Side-chain replacements in a nanobody against a VOC domain protein

The target is a VOC domain-containing protein from a Chloroflexota bacterium: MLLKMHHTGFVVSDLDIVARFYKDVIGLTPLPRRERDGGPISQILGYERTHIKIAEFVHGEYMLELIEYVHPPGSDAHIKERNSFGASHIAFVVEDIDEAYERLIANGAQRLNPPIEIADGKKGCYLQDPDGNWVELLELG

The starting binder is a nanobody, numbered sequentially along its chain: QVQLVESGGGLVQAGGSLRLSCAASGFIFDINDMYWYRQAPGKEREWVAAIDGFTGSTEYADSVKGRFTISRDNAKNTVYLQMNSLKPEDTAVYYCYVWDLGDYWGQGTQVTVSA

Predicted starting complex, target first:
């Protein structure tokens, strides 16, 4: 039986760049960096001589995990669009979405569409982190 | 209800050894990563060691590598920190930590290393 949902993970091309975005720009709390070089992780992932770097971030009841594959090296095989099968996103509720949107774009996020009002003062938008992972922002009215 | 209770701290001379314990309850111990942190007077809390719940892999802060060993006993729901070759700069309150849908800290145990 399912006991709990624990975390969401993204595979990233440059752990230091993406980790800095979630720590310093989004404002999540980092846990200590982890590294797996060989051992059980190779069997779990199904690659020989697996070498990964891991950054985990927490905020309240949520954990975001970022993984960079040193070996086997990561692939540019596309998740082509936000409507591609297998695409995913993570969402953050913010106090001032217009301010947050501009700050994130100025600090490494990729622009999509500016925030729009959805209903009764609620606003929303999507953007991408420095590595192209989709991020949703929400302001509650 | 997650609870973490540290023990094993005390006063020791430089070069000595101590073994800290953290008794854990209220969560699935075998799948959760466990962490040791420490806080010296007037300083920020700093990470010391981690042990992966699922794989058992360990990581250490550079300042303690080769001197400290983290381990776990799943039958006793306990994580340990074996501290060897202790130095005065290891003096701190040592805390056990777990994240399990929230931050959980133990109350801490004092380690004092005299010159």
């Amino acid at each position: 039986m399912l006991l709990k949902m624990h975390h969401t993970g993204f595979v990233v091309s440059d752990l230091d760049i993406v980790a800095r975005f979630y720590k310093d720009v989004i404002g999540l709390t980092p846990l200590p960096r982890r590294e797996r070089d060989g051992g059980p992780i190779s069997q779990i992932l199904g690659y020989e001589r697996t070498h990964i770097k891991i950054a985990e971030f927490v905020h309240g009841e949520y954990m975001l995990e970022l993984i960079e594959y040193v070996h086997p090296p990561g692939s540019d095989a596309h998740i082509k669009e936000r409507n591609s099968f297998g695409a995913s996103h993570i969402a953050f509720v913010v106090e001032d979405i217009d301010e947050a949107y501009e700050r994130l774009i100025a600090n490494g996020a990729q622009r999509l569409n500016p925030p729009i009002e959805i209903a009764d003062g609620k606003k929303g938008c999507y953007l991408q982190d420095p590595d192209g992972n989709w991020v949703e922002l929400l302001e509650l009215g | 209800q997650v609870q973490l209770v540290e023990s094993g701290g005390g006063l020791v001379q430089a070069g000595g050894s101590l073994r800290l314990s953290c008794a854990a309850s209220g969560f699935i111990f075998d799948i959760n990563d466990m962490y040791w942190y420490r806080q010296a007077p007037g300083k920020e809390r700093e990470w010391v060691a981690a042990i992966d719940g699922f794989t058992g892999s360990t990581e250490y802060a550079d300042s303690v590598k080769g001197r400290f060993t983290i381990s776990r006993d799943n039958a006793k729901n306990t994580v340990y920190l074996q501290m060897n070759s202790l130095k005065p700069e290891d003096t701190a309150v040592y805390y056990c930590y777990v994240w399990d849908l929230g931050d959980y800290w133990g109350q801490g145990t004092q380690v004092t290393v005299s010159a």

All structures, and all verdicts on whether binding rises, falls or holds, are computed rather than measured.

The first step changes the binder's alanine 50 to valine and aspartate 52 to serine. Ala50 grazes target Arg34, and Asp52 forms a salt bridge with target Arg36. Do these replacements impair binding?

Result: Yes, predicted binding is greatly impaired, and the starting design stays. The variant cannot be placed reliably on the target, perhaps because serine lacks the charge to pair with arginine.

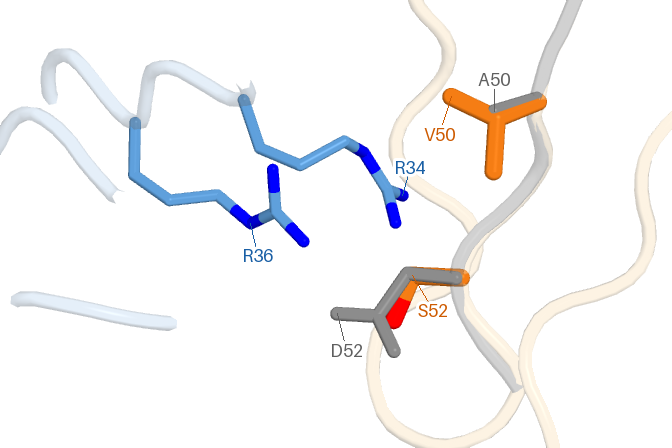
Val50 and Ser52 overlaid on the earlier pose near target Arg34 and Arg36, with old side chains gray, new ones orange and target residues blue. These views use one predicted model apiece and draw its polar contacts as dashes; only those that persist from model to model count as bonds in the text.

Binder Asp33 pairs with target Arg34 near the like-charged Glu56, while binder Tyr35 touches target Pro32 and hydrogen-bonds to Arg34. Is changing aspartate 33 to glutamine and tyrosine 35 to phenylalanine neutral?

Result: No, it is predicted to be detrimental. No dependable complex emerges, but losing a charge and a hydroxyl may loosen the hold on Arg34.

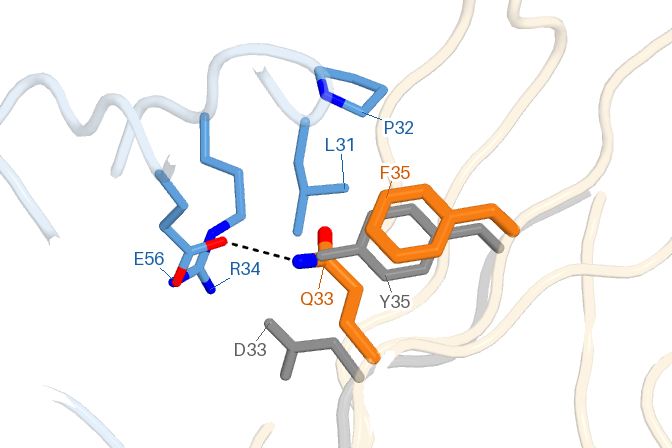
Replacements Gln33 and Phe35 near target Leu31, Pro32, Arg34 and Glu56.

Binder Glu59 touches target Arg34 and hydrogen-bonds to the Glu35 backbone. Binder Trp99 lies against target His6, Val58, Glu61, Tyr62 and Met63 and hydrogen-bonds to the Gly60 backbone. Is binding better with glutamate 59 changed to asparagine and tryptophan 99 to leucine?

Result: No, far worse in the prediction, with the new contacts uncertain. Leucine probably cannot cover the surface that the broad indole ring does.

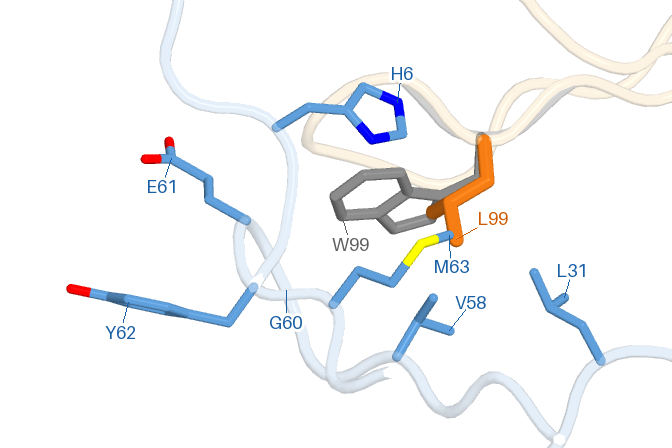
Replacement Leu99, overlaid on the earlier pose, near target Val58, Tyr62 and Met63.

Next to Trp99, binder Asp100 makes a salt bridge with target Lys4. How would you rate changing tryptophan 99 to phenylalanine and aspartate 100 to alanine?

Result: Very harmful, the prediction says. No trustworthy arrangement is found, and the smaller ring, the missing charge or both could be responsible.

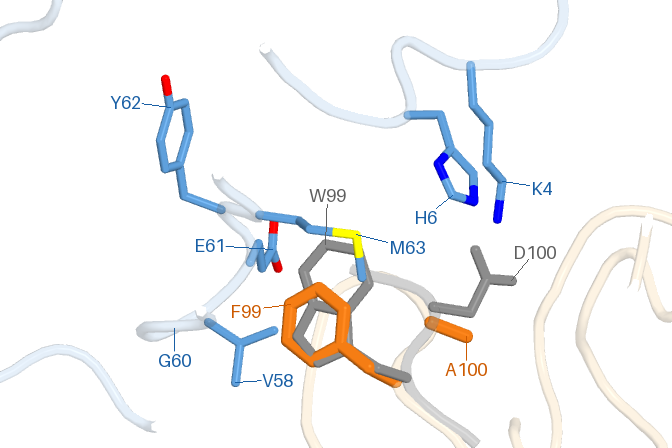
Replacements Phe99 and Ala100 near target Lys4, Val58 and Tyr62.

Now take aspartate 33 to tyrosine and tryptophan 99 to valine, which alters the binder's partners for target Arg34 and the patch around Val58. Is that favourable or unfavourable?

Result: Strongly unfavourable, as computed, with no reliable placement. Tyrosine cannot form a salt bridge, and valine is probably too small for the patch.

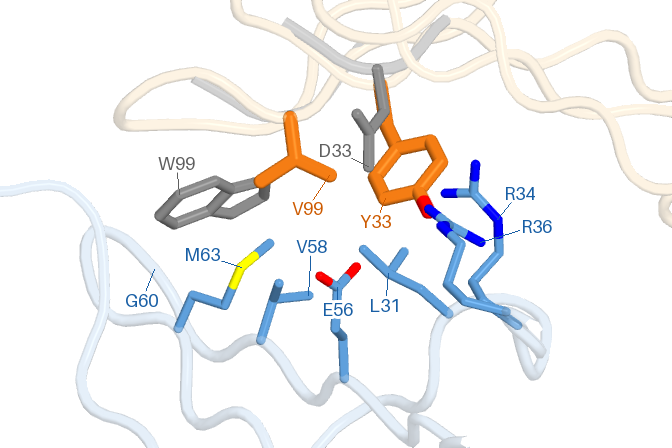
Replacements Tyr33 and Val99, overlaid on the earlier pose, near target Arg34 and Val58.

Binder Gly102 just brushes target Gly60 and Glu61, and binder Tyr35 rests on target Pro32. Does changing tyrosine 35 to glutamine and glycine 102 to serine impair binding?

Result: Yes, modelled binding suffers badly. The geometry is unresolved, though glutamine would offer proline no aromatic face, and serine may crowd the binder's loop.

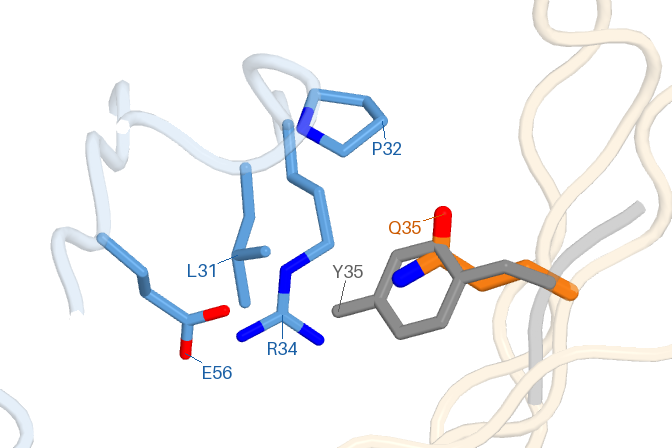
Replacement Gln35 near target Leu31, Pro32 and Arg34.

Is it neutral to change tyrosine 35 to lysine and aspartate 100 to asparagine, given that the first meets target Pro32 and Arg34 and the second target Lys4?

Result: No, it is computed to be highly detrimental. No convincing complex forms in the model. Both replacements make the binder more positive near positive target residues, a plausible cause.

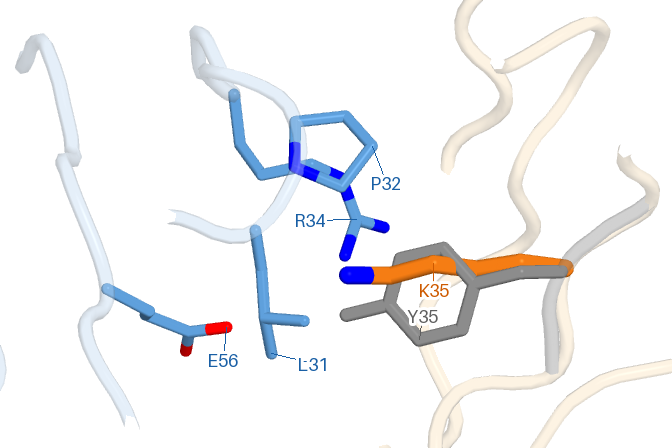
Replacement Lys35, overlaid on the earlier pose, near target Pro32 and Arg34.

Binder Phe54 leans on target Ile44, and binder Tyr97 on target Leu31. Does changing phenylalanine 54 to serine and tyrosine 97 to isoleucine improve binding?

Result: No, predicted binding is much worse, and the starting nanobody remains the best design so far. The variant's position is uncertain, but removing both rings may sacrifice nonpolar contact.

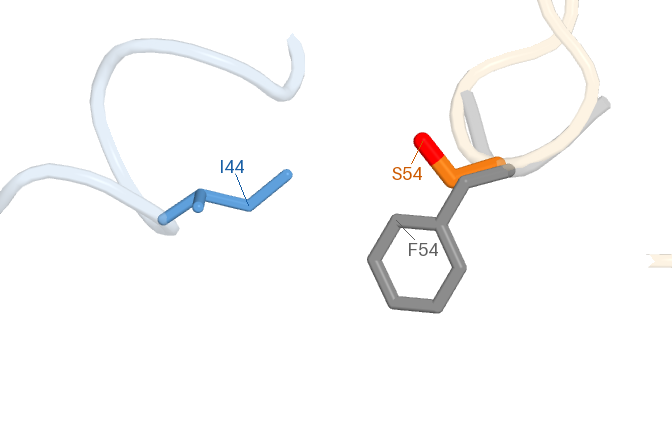
Replacement Ser54, overlaid on the earlier pose, near target Ile44.

Binder Asn32 only grazes target His6, and binder Leu101 lies against target Lys4. How would you rate asparagine 32 to glutamate together with leucine 101 to tyrosine?

Result: Beneficial, by prediction, and both are carried forward. Glu32 hydrogen-bonds to His6, while Tyr101 touches target Lys4, His6 and Glu61 and hydrogen-bonds to the Met5 backbone. Binder Asp52 and Glu59 gain salt bridges to target Arg34 and Arg36 respectively, while binder Ile28 and Phe54 lose their packing against target Leu3 and Ile44. The added polar bonds and broader ring seem to outweigh those losses, though neither replacement can be credited alone.

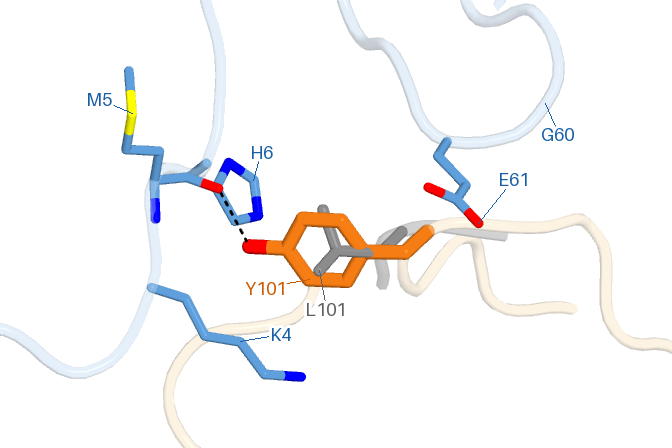
Replacement Tyr101 near target Lys4, Met5, His6 and Glu61.

Binder Glu59 now engages target Arg34, Glu35 and Arg36, and binder Trp99 still covers the target's Val58 patch. Is changing glutamate 59 to histidine and tryptophan 99 to phenylalanine favourable or unfavourable?

Result: Very unfavourable in the model, which settles on no clear complex. Giving up a salt bridge along with the indole's hydrogen bond may cost too much.

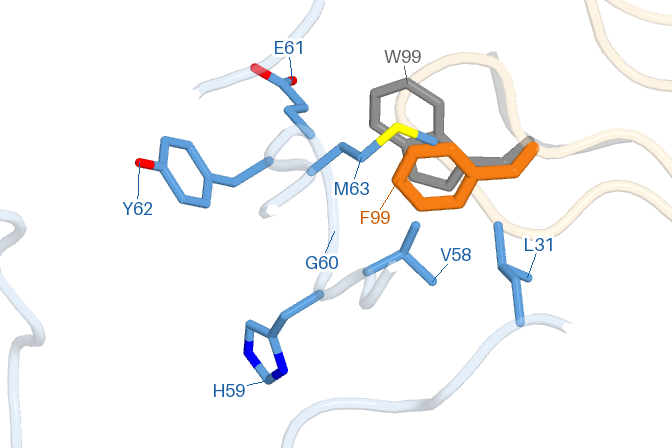
Replacement Phe99, overlaid on the earlier pose, near target Val58, Gly60 and Tyr62.

Binder Asp52 pairs with both Arg34 and Arg36 of the target. Does changing aspartate 52 to glutamate, with tryptophan 99 to tyrosine at the Val58 patch, impair binding?

Result: Yes, predicted binding is impaired. Glu52 keeps both salt bridges. Tyr99 touches target Val58, Tyr62 and Met63 and hydrogen-bonds to the Gly60 and Tyr62 backbones, but loses Glu61. Binder Ile28 regains target Leu3, and binder Glu32 pairs with target Lys4. These contacts do not readily explain the decline.

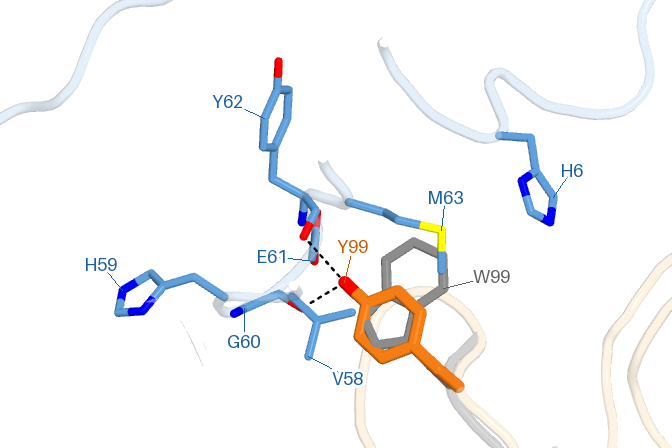
Replacement Tyr99 near target Val58, Gly60, Tyr62 and Met63.

Binder Thr55 has no lasting contact with the target, whereas Trp99 both packs and hydrogen-bonds. Is changing threonine 55 to aspartate and tryptophan 99 to phenylalanine neutral?

Result: Yes, about neutral as computed, and the pair is not kept. Asp55 forms a salt bridge with target Arg36 as binder Glu59 loses its own. Phe99 covers the patch without the hydrogen bond, and binder Ile28 and Glu32 again pick up target Leu3 and Lys4. Gains and losses may cancel.

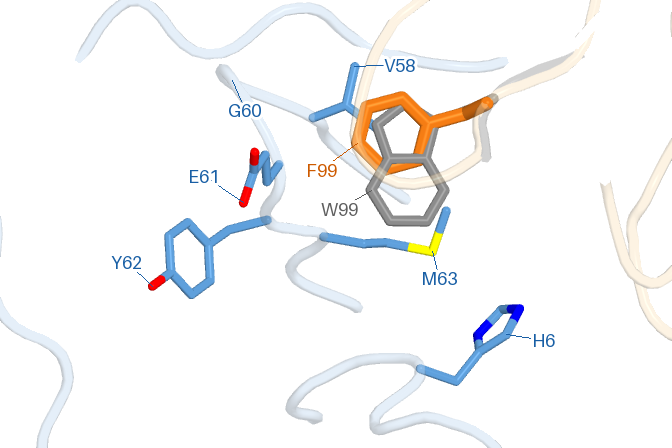
Replacement Phe99 near target Val58, Gly60, Glu61 and Tyr62.

In the best design so far, Ile28 skims target Leu3, and Tyr35 rests on target Leu31 and Pro32. Is binding better after changing isoleucine 28 to arginine and tyrosine 35 to histidine?

Result: No, it is expected to be far worse. Arg28 still only skims Leu3, and His35 keeps Pro32 but loses Leu31. The smaller, more polar ring probably suits this nonpolar spot less well.

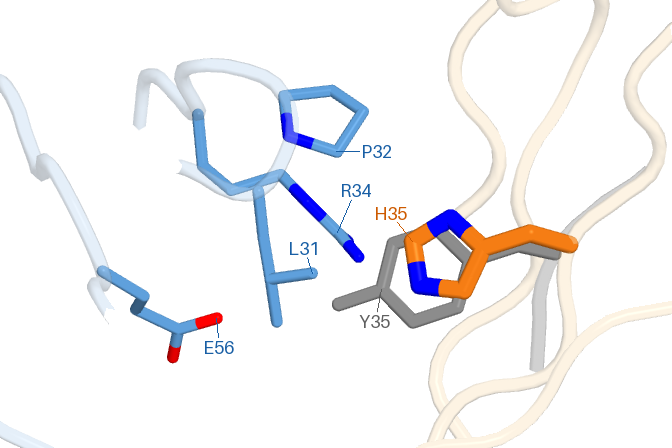
Replacement His35 near target Leu31 and Pro32.

How would you rate tyrosine 35 to arginine and aspartate 52 to lysine, where the binder's tyrosine meets target Leu31 and Pro32 and its aspartate target Arg34 and Arg36?

Result: Severely harmful to predicted binding. No credible placement is found, and the target's arginines presumably repel the new positive charges.

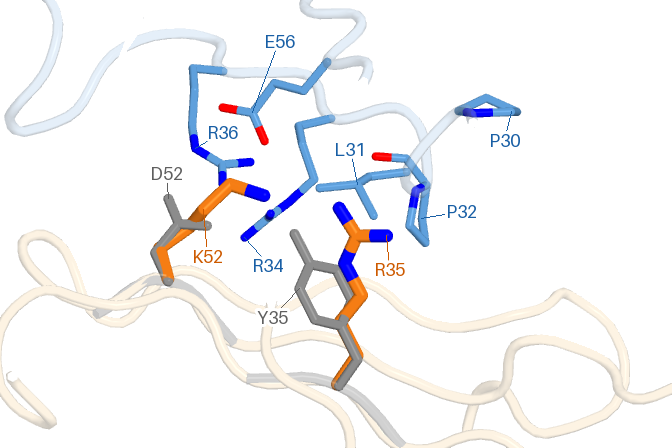
Replacements Arg35 and Lys52, overlaid on the earlier pose, near target Pro32, Arg34 and Arg36.

Binder Ile51 makes no consistent target contact, while binder Ser57 touches target Arg36. Is changing isoleucine 51 to tyrosine and serine 57 to threonine favourable or unfavourable?

Result: Neither; it looks neutral in the model and is not kept. Tyr51 scarcely reaches target Arg34, and Thr57 preserves the Arg36 contact, so the interface seems little altered.

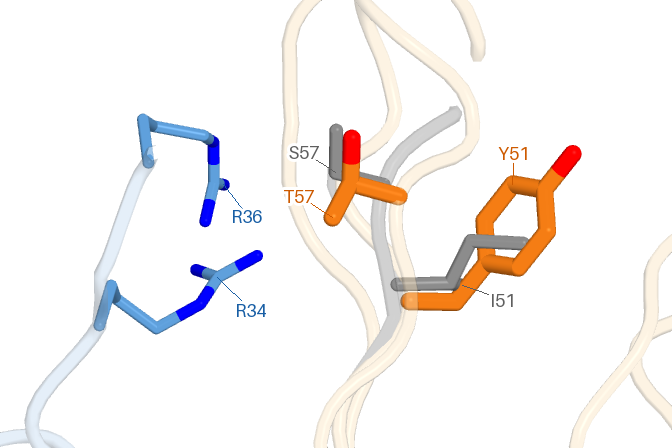
Replacements Tyr51 and Thr57 near target Arg34 and Arg36.

Does it impair binding to change the binder's serine 57 to glutamate, beside target Arg36, and its tryptophan 99 to lysine, on the Val58 patch?

Result: Yes, computed binding falls sharply, and the contacts cannot be trusted. A flexible, charged lysine is probably a poor substitute for a flat ring.

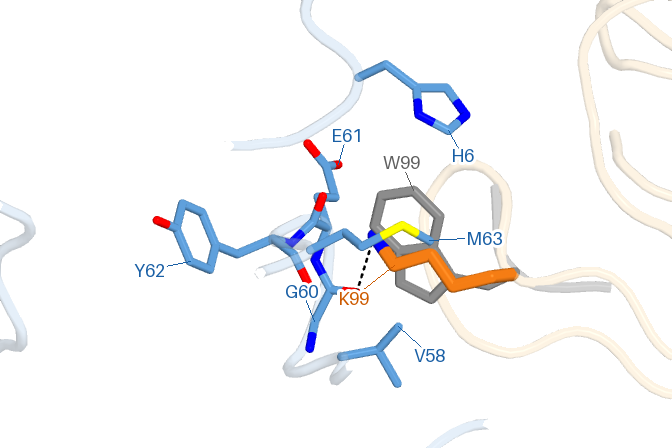
Replacement Lys99 near target Val58, Tyr62 and Met63.

Binder Asp103 lightly brushes target Val58, and binder Thr55 still lacks a steady partner. Is changing threonine 55 to aspartate and aspartate 103 to glutamate neutral?

Result: No, it is predicted to be beneficial, and both are carried forward. Asp55 forms a salt bridge with target Arg36, and the longer Glu103 settles against Val58. Binder Asp52 now also lies against Arg36, and the binder's Ser57 backbone hydrogen-bonds to target Arg34, although the salt bridges from Asp52 to Arg34 and from binder Glu59 to Arg36 disappear. The added charge and extra reach may both contribute.

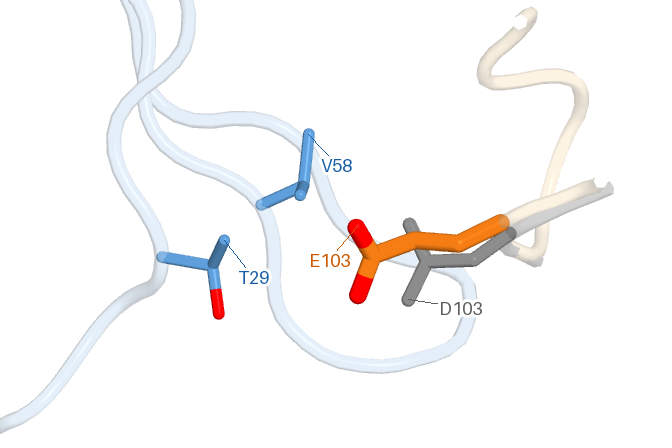
Replacement Glu103 near target Thr29 and Val58.

Binder Ser57 now meets target Arg34 and Arg36, and binder Trp99 spans the patch that includes target His6, Val58 and Glu61. Is binding better with serine 57 changed to glycine and tryptophan 99 to aspartate?

Result: No, far worse by prediction, with no dependable structure. Aspartate would remove the ring and put a negative charge near Glu61, which may explain the loss.

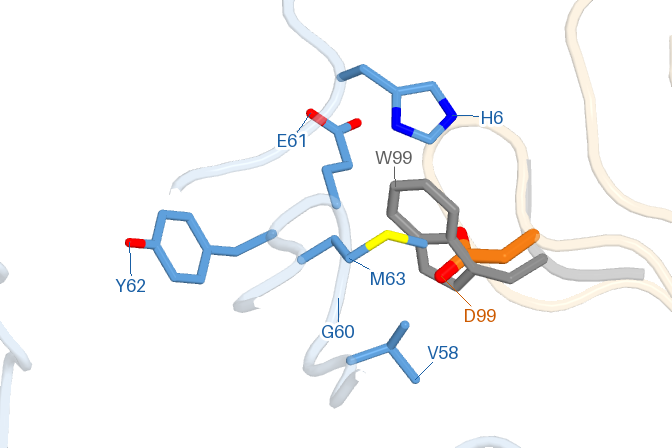
Replacement Asp99 near target His6, Val58 and Glu61.

The best design overall combines asparagine 32 to glutamate, threonine 55 to aspartate, leucine 101 to tyrosine and aspartate 103 to glutamate. It is predicted to bind far better than the start, with moderate confidence in the modelled interface. Its sequence is: QVQLVESGGGLVQAGGSLRLSCAASGFIFDIEDMYWYRQAPGKEREWVAAIDGFDGSTEYADSVKGRFTISRDNAKNTVYLQMNSLKPEDTAVYYCYVWDYGEYWGQGTQVTVSA

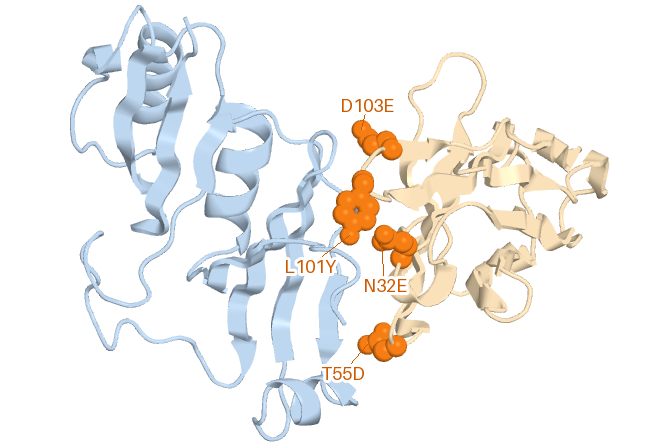
The final complex, with the target pale blue, the binder pale orange and the replaced side chains as orange spheres.

What, then, does this target want? Around its Arg34 and Arg36, the predictions favour acidic binder residues at 33, 52, 55 and 59, with serine or threonine at 57. Over its Leu31 and Pro32, they favour the rings of binder Tyr35, Trp47 and Tyr97, although Trp47 is never varied. Along the target's Lys4 to His6 and Val58 to Met63, they favour tryptophan at 99 and tyrosine at 101, which both pack broadly and hydrogen-bond to backbone, supported by glutamates at 32 and 103.

The predictions argue against positive charges facing the arginines, against replacing Tyr35, and against any nonaromatic residue at 99, where even phenylalanine breaks even in only one pairing. Because every step changes two residues, these preferences for single positions remain inferences.